The starting design was an 83-residue minibinder that laid its small β-sheet against an NADPH-dependent FMN reductase-like domain-containing protein from Actinomycetes.

Target sequence: MTATPAAAGTVVEVVELVGNPRVGSRTRALADLVVRSLAETVEADGRAAPDGIRLGVPVVIELGDAVGVTFGAEVARASAPVEDPFGVVRRAGLLVVATPTYKATYSGLLKLFLDHLSQGDLAGVAAVPVAIASAPAHRDAVATALRDLLVELGADVPTPTVALLESEVADQEEHVRRWVGTYAATLGASLARASEPVGAQT

Starting binder sequence: MEKEVKKALEYLKEKGIPYSEDFLKELEKEVKEFKEKPNIYLVIVLEDEEGRTVYFVFNKMKETGEITLGKELYSKEDMDKKD

Modelled complex:
């Protein structure tokens, strides 16, 4: 890659926070797809992210990626645990929060993690909730619950949740393409506000 | 024994989840090392023979350095979802 971005526009710090209890999940893959599709749209089509904004390489926090001892199996260890994942999340410009659905809501691992954030800790963060659910009522419930939690923590959540049924995962590229086509400009505006100097926004 | 390890073992007893001496040794080692490191977040996982999986989430409180313990238990069915 030899091209230099024009005017050295703002690189948005991207964080994916994945609540799935296993690493390498379809939940992680959907989050990755959302980030890639947004980045491609933002960089290829200036209308979605005016003023030279582009998305950085995402930092991915999988909450199921643990230093672990599996009883009766090989011990598994994360090779380099994140020192301060809460700080990583707080500093995000774009935070993609992805969860499977358990009991009509987001995962318990995600709840344990987000419970350590205080009200307002996500001020200045644009968040995109992402979920996979087994049934439409659960999809709708988790989408609402996750959005409400992120707003309570202070995030700007300018778009609907990317919420798929398990039966829709095989077609996730088409679902994400439609979502990005509808909402990338809205998200880009939110990212532009998040990049303004302190004092230009309240 | 570290007090956070004792709390984790009490949870396993409450839930009827057996653990080996090797698990106990590793848990104690990891929590001791965690206390000496700048890391503020540690997750330890135990899967039993029935496929139930326990997540122990250790967090250091920013201002005191005190360690909190979160606990989540997933059934085999929960873990077998294609996620």
């Amino acid at each position: 890659m030899t091209a230099t971005p024009a005017a050295a526009g703002t690189v948005v710090e991207v964080v994916e926070l994945v609540g799935n209890p296993r690493v390498g999940s379809r939940t992680r893959a959907l989050a990755d797809l959302v980030v890639r599709s947004l980045a491609e749209t933002v960089e290829a089509d200036g209308r979605a992210a005016p003023d030279g904004i582009r998305l950085g390489v995402p930092v991915v926090i999988e909450l199921g990626d643990a230093v672990g001892v599996t009883f009766g199996a090989e011990v598994a260890r994360a090779s380099a645990p994140v020192e301060d994942p809460f700080g990583v999340v707080r500093r995000a410009g774009l935070l993609v929060v992805a969860t499977p659905t358990y009991k009509a809501t987001y995962s318990g691992l995600l709840k344990l993690f987000l419970d350590h954030l205080s009200q307002g800790d996500l001020a200045g963060v644009a968040a995109v909730p992402v979920a996979i659910a087994s049934a439409p009522a659960h999809r709708d419930a988790v989408a609402t619950a996750l959005r409400d939690l992120l707003v309570e923590l202070g995030a700007d959540v300018p778009t609907p949740t990317v919420a798929l049924l398990e039966s829709e995962v095989a077609d996730q590229e088409e679902h994400v393409r439609r979502w990005v086509g509808t909402y990338a400009a809205t998200l880009g505006a939110s990212l532009a506000r998040a990049s303004e100097p302190v004092g230009a926004q309240t | 024994m570290e007090k956070e390890v004792k709390k984790a073992l009490e949870y396993l007893k409450e839930k009827g989840i057996p653990y080996s001496e090797d698990f106990l040794k590793e848990l104690e080692k990891e929590v001791k090392e965690f206390k000496e490191k700048p890391n503020i977040y540690l997750v330890i996982v135990l899967e039993d023979e029935e496929g139930r999986t326990v997540y122990f989430v250790f967090n250091k409180m920013k201002e005191t350095g005190e360690i909190t313990l979160g606990k989540e238990l997933y059934s085999k069915e929960d873990m077998d979802k294609k996620d």

The binder's first strand paired with the target backbone at V67, V69 and F71, while side chains from the sheet covered a hydrophobic patch that included target F86, L109 and L112. The binder's third helix lay beside target P21, R22 and Y102. All structures and outcomes here come from computation and have not been checked by experiment.

## Candidate 1: M79D

M79D was disfavored by the calculation. In the binder's third helix, M79 had rested against target P21 and made a backbone hydrogen bond to R22. The aspartate variant could not be placed reliably, but trading a long nonpolar side chain for a short charged one probably cost the packing against proline.

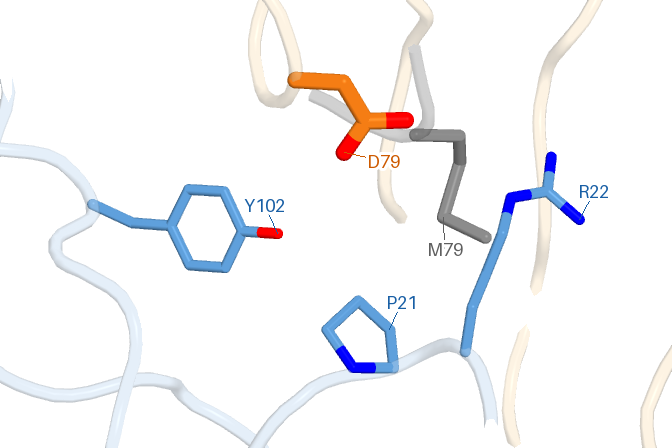
M79D is overlaid on the earlier design's pose, with the old side chain gray, the new one orange and target P21, R22 and Y102 blue. Each close-up shows one of several predicted models, with close polar atoms joined by dashes; the description keeps to bonds found in a majority of the models.

## Candidate 2: N59S/E72Q

With N59S/E72Q, the modelled interface deteriorated, so the starting design remained the running best. Binder N59, on the second strand, had touched target F86 and hydrogen-bonded to H116. Binder E72, on the third, had lain against target G108 and L112. No dependable pose emerged for the variant. Serine may have been too short to reach its partners, though neither replacement was tested alone.

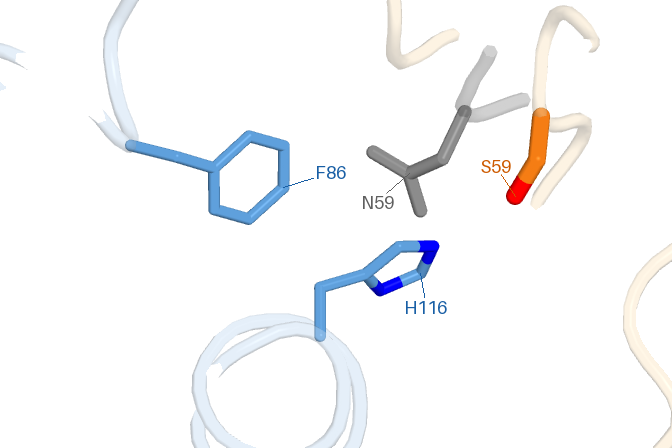
N59S is shown beside target F86 and H116.

## Candidate 3: N59M/D83R

Predicted affinity rose sharply with N59M/D83R, which became the running best. Binder M59 gave up the hydrogen bond to target H116 but still packed against that ring and F86, a reasonable setting for a flexible, nonpolar side chain. The backbone of neighboring binder K60 bonded to H116 instead.

At the binder's C-terminus, D83 had only grazed the target. R83 formed a salt bridge with target E166, packed against P100 and hydrogen-bonded to the T101 backbone, while its own backbone bonded to target N20, R26 and T27. Arginine's reach and positive charge plausibly suited this site, but the gain belonged to the pair of replacements.

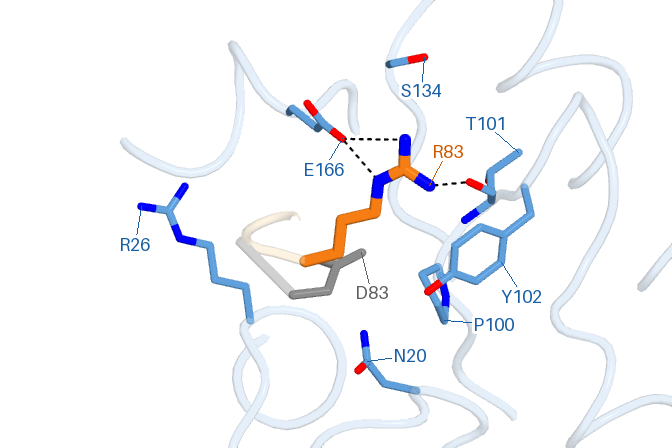
D83R is shown among target N20, R26, P100, T101 and E166.

## Candidate 4: K82F

K82F was predicted to be helpful and was carried forward. At the end of the binder's third helix, lysine had made only marginal contact with target R26. Phenylalanine settled among target P21, R22, P100 and Y102, and its backbone hydrogen-bonded to N20. Prolines and tyrosines offer good surfaces for an aromatic ring, which likely outweighed the loss of some backbone bonding by binder R83 and of the contact between binder Y74 and target L109.

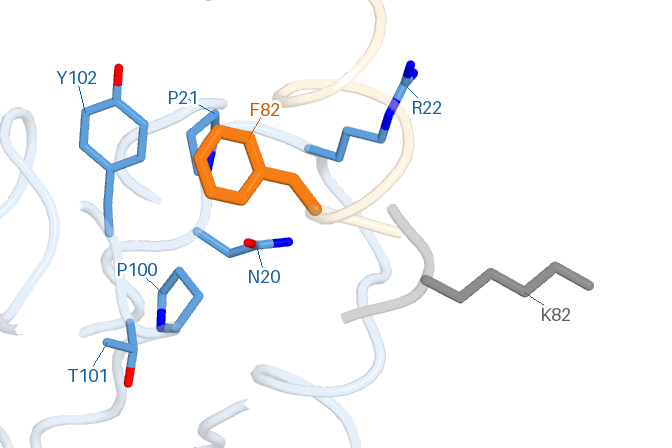
K82F is shown near target P21, R22, P100 and Y102, with the old binder overlaid on the new pose.

## Candidate 5: P38K

P38K made no appreciable difference in the calculation and was not kept. In the loop before the binder's first strand, both residues lay against target E83. Lysine formed no salt bridge with it, a reminder that opposite charges can sit together without pairing.

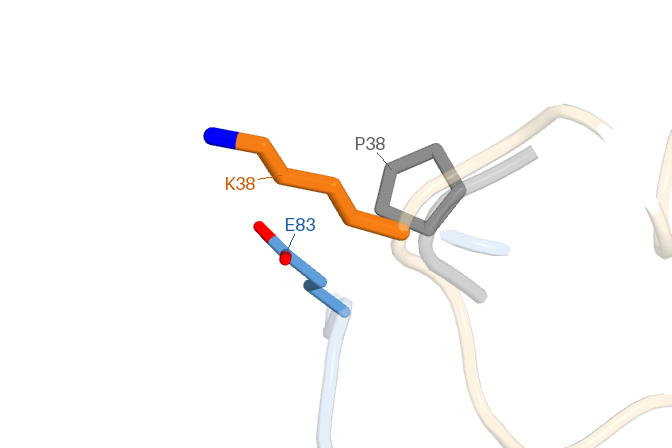
P38K is shown next to target E83.

## Candidate 6: F82Q

The modelled interface deteriorated greatly with F82Q. Glutamine still reached target P21 and P100, but lost the packing against R22 and Y102 and the backbone bond to N20. A flexible polar amide was apparently a poor substitute for the broad face of the ring.

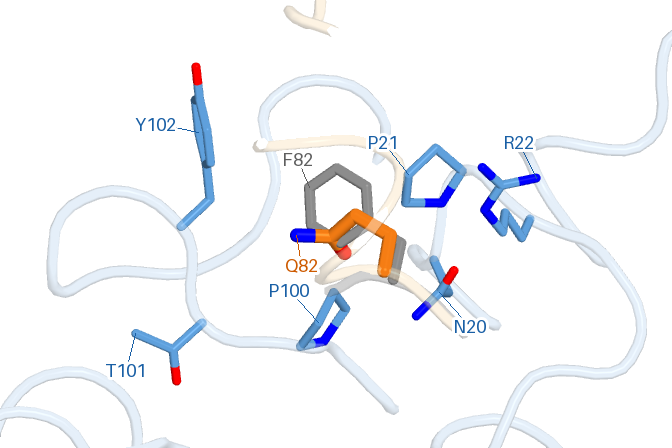
F82Q is shown with target N20, P21, R22, P100 and Y102.

## Candidate 7: F82I

F82I was expected to hurt, and phenylalanine stayed. Like glutamine, isoleucine retained only the contacts with target P21 and P100. Its smaller penalty suggested that nonpolar character helped at this position, although a branched aliphatic group could not span the site as the ring had.

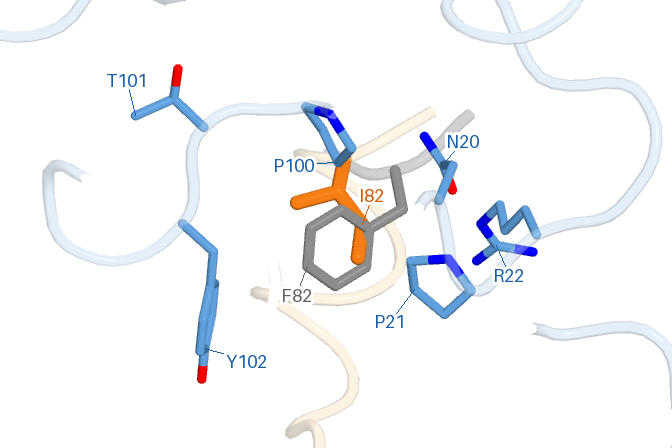
F82I is shown with target N20, P21, R22, P100 and Y102.

## Candidate 8: V43I

Predicted affinity fell with V43I. On the binder's first strand, valine had packed against target A66 and paired with the V67 backbone. Isoleucine preserved both interactions and also touched target L63, while binder E26 gained a salt bridge to target R77. These contacts did not explain the decline.

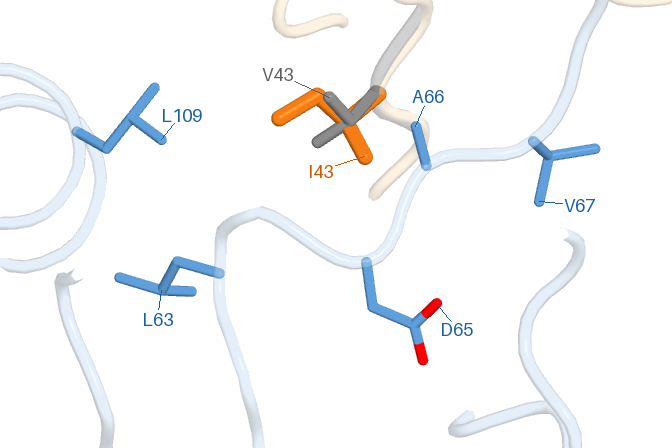
V43I is shown beside target L63, A66 and V67.

## Candidate 9: V43R

The calculation also disfavored V43R. Arginine kept the pairing with target V67 and left A66 to lie along L63, G64 and D65, hydrogen-bonding to their backbones. Binder Y41 lost its packing against target L63. Since both larger residues fared worse despite added contacts, this strand position may have preferred a compact side chain.

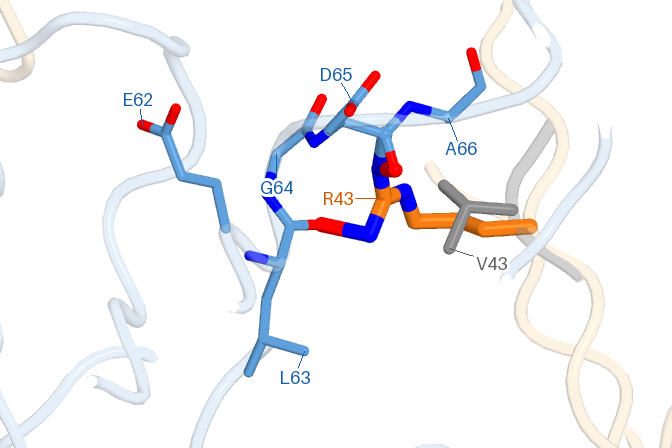
V43R is shown alongside target L63, G64, D65 and A66.

## Candidate 10: D80G

D80G was predicted to be harmless but offered no advantage, and was left out. Aspartate and glycine alike only brushed target R22 from the binder's third helix, so there was little interaction to lose. New contacts between the binder's second helix and target V69 and F71 brought no net benefit.

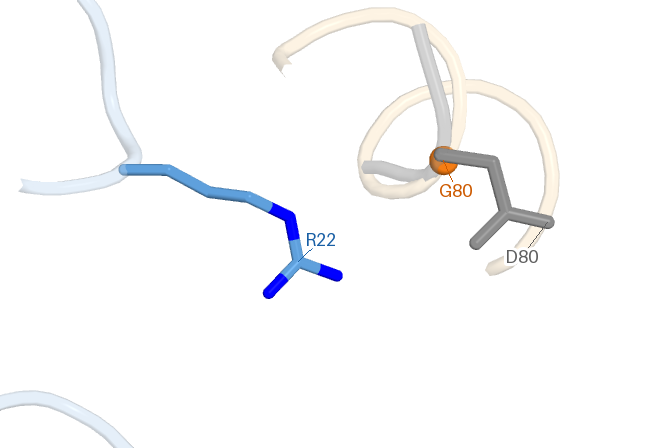
D80G is shown near target R22.

## Candidate 11: Y55Q

Y55Q was predicted to be very harmful. From the binder's second strand, tyrosine had packed against target P21, G64 and L109 and hydrogen-bonded to the P21 backbone. Glutamine kept that bond but packed only against L109. Among other shifts, binder Y41 and M59 both lost contact with target F86. Because the hydrogen bond survived, the ring's packing was probably what mattered most.

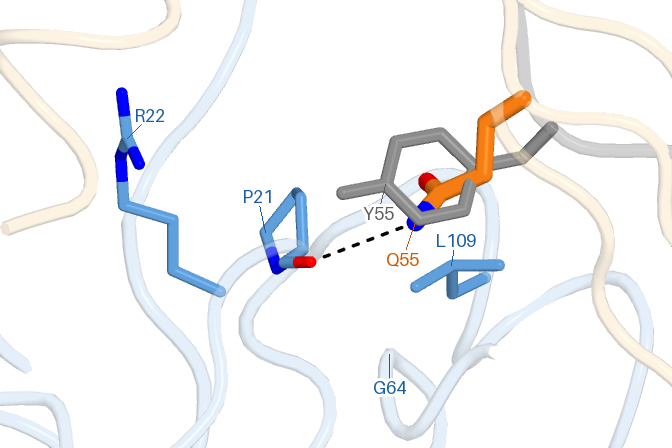
Y55Q is shown among target P21, R22, G64 and L109.

## Candidate 12: I40L

The modelled interface improved with I40L, giving a new running best. In the loop leading into the binder's first strand, either residue made a backbone bond to target E83 and packed against D84 and F86. The differences lay elsewhere: binder F23 and E26 reached target F71, and binder Y41 bonded to the target L63 backbone, while binder V45 and M79 lost some packing. Leucine, which branches farther from the backbone, may have let the binder settle differently, but the local contacts gave no explanation.

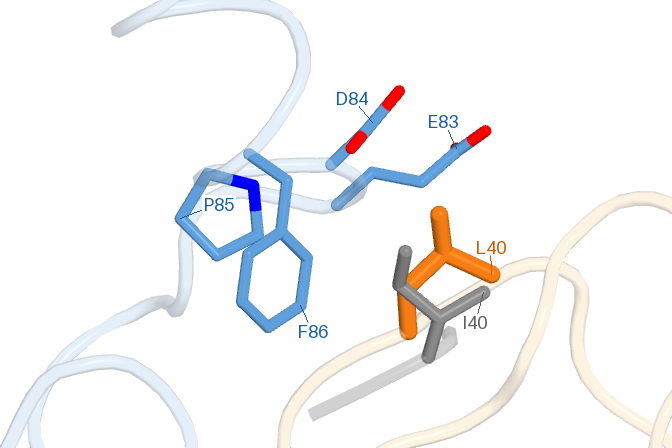
I40L is shown against target E83, D84, P85 and F86.

## Candidate 13: G70I

Predicted affinity fell steeply with G70I. Glycine on the binder's third strand had scarcely met target L112, and the variant yielded no trustworthy pose. A bulky branched residue might have crowded the interface or disturbed the binder's own fold.

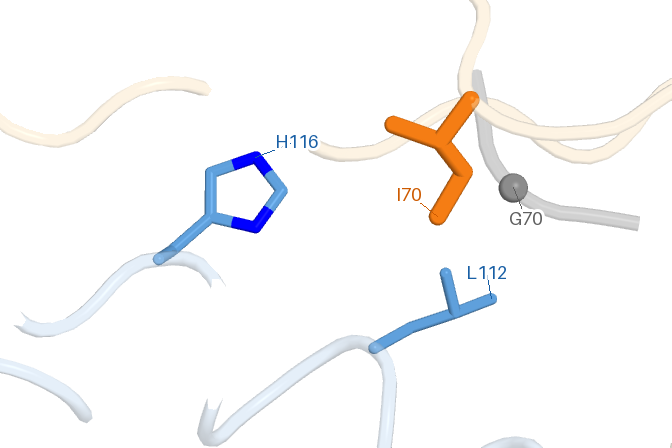
G70I is shown near target L112 and H116.

## Candidate 14: L46M

L46M left predicted affinity about level and was not adopted. On the binder's first strand, leucine had skimmed target F71, and methionine made similarly faint contact with T70. Nearby packing shifted, with gains and losses that seemed to cancel.

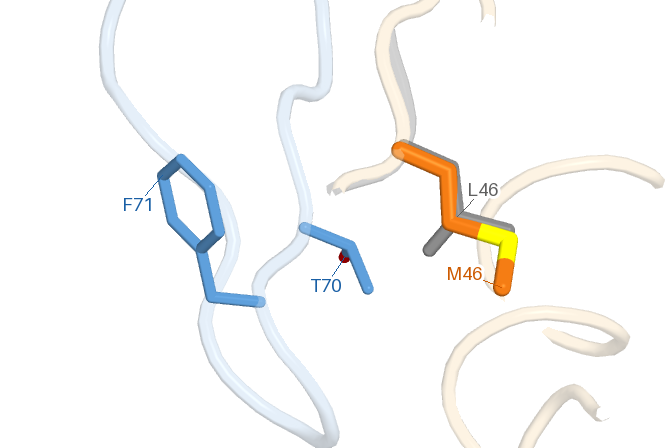
L46M is shown beside target T70 and F71.

## Candidate 15: E72L

The calculation was indifferent to E72L, so glutamate remained. Leucine kept the third strand's contacts with target G108 and L109 and added L112, while the binder's second helix traded target F71 for V67 and V69. A more hydrophobic residue looked well matched to this patch, yet gave no clear advantage.

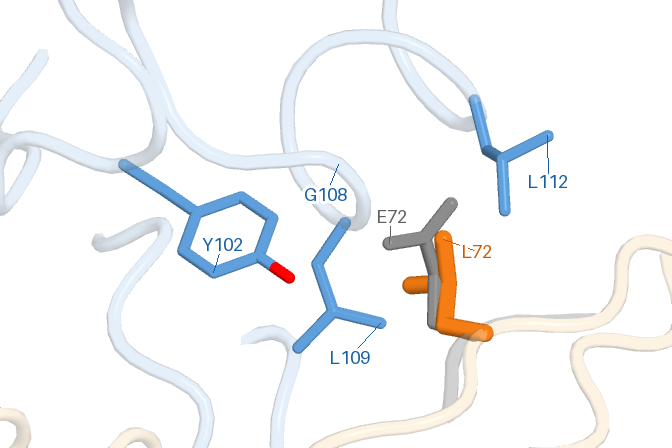
E72L is shown with target Y102, G108, L109 and L112.

## Candidate 16: L46Y

L46Y came out neutral in the model, and the running best stood. Tyrosine packed more fully against target F71, but binder V45 lost contact with target T70. Together with L46M, this suggested a position tolerant of different large side chains.

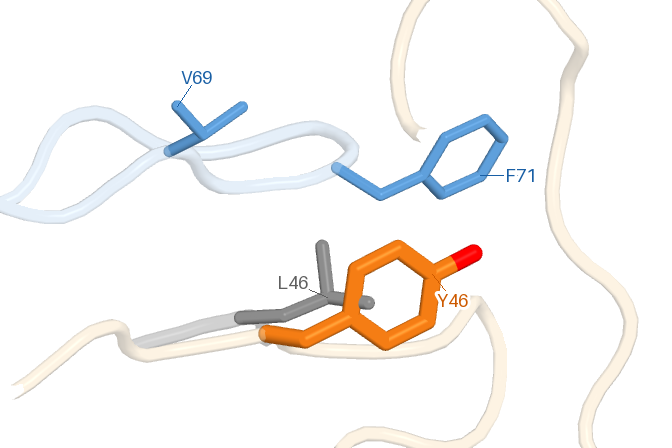
L46Y is shown next to target V69 and F71.

## The resulting design and what the target wants

The best design overall carried I40L/N59M/K82F/D83R and was strongly favored over the start by the calculation, with a confidently modelled interface.

Final binder sequence: MEKEVKKALEYLKEKGIPYSEDFLKELEKEVKEFKEKPNLYLVIVLEDEEGRTVYFVFMKMKETGEITLGKELYSKEDMDKFR

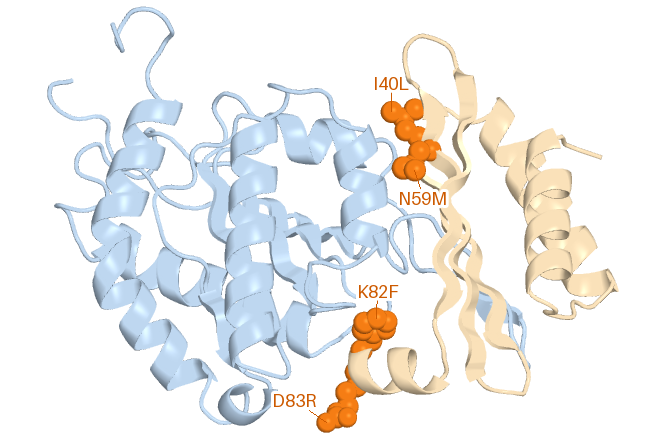
The final complex is shown with the target pale blue, the binder pale orange and the side chains that differ from the start as orange spheres.

The predictions favor a binder that pairs its first strand with the target backbone around V69 and F71, and covers the hydrophobic surface around target F86 and L112 with binder Y41, V57 and M59. The clearest preferences are for aromatic rings: tyrosine at binder position 55 against target P21 and L109, and phenylalanine at 82 among target P21, P100 and Y102. Leucine is preferred to isoleucine at binder position 40, and compact valine is favored at 43. Binder M59 and R83 are supported only as a pair, and the arginine's salt bridge did not persist in the final model, where it lay against the like-charged target R26.

On the binder, the predictions argue against glutamine at 55, glutamine or isoleucine at 82, aspartate at 79, added bulk at 43 or 70, and the N59S/E72Q combination. Positions 38, 46, 72 and 80 tolerated the single replacements tried, with no expected gain in affinity.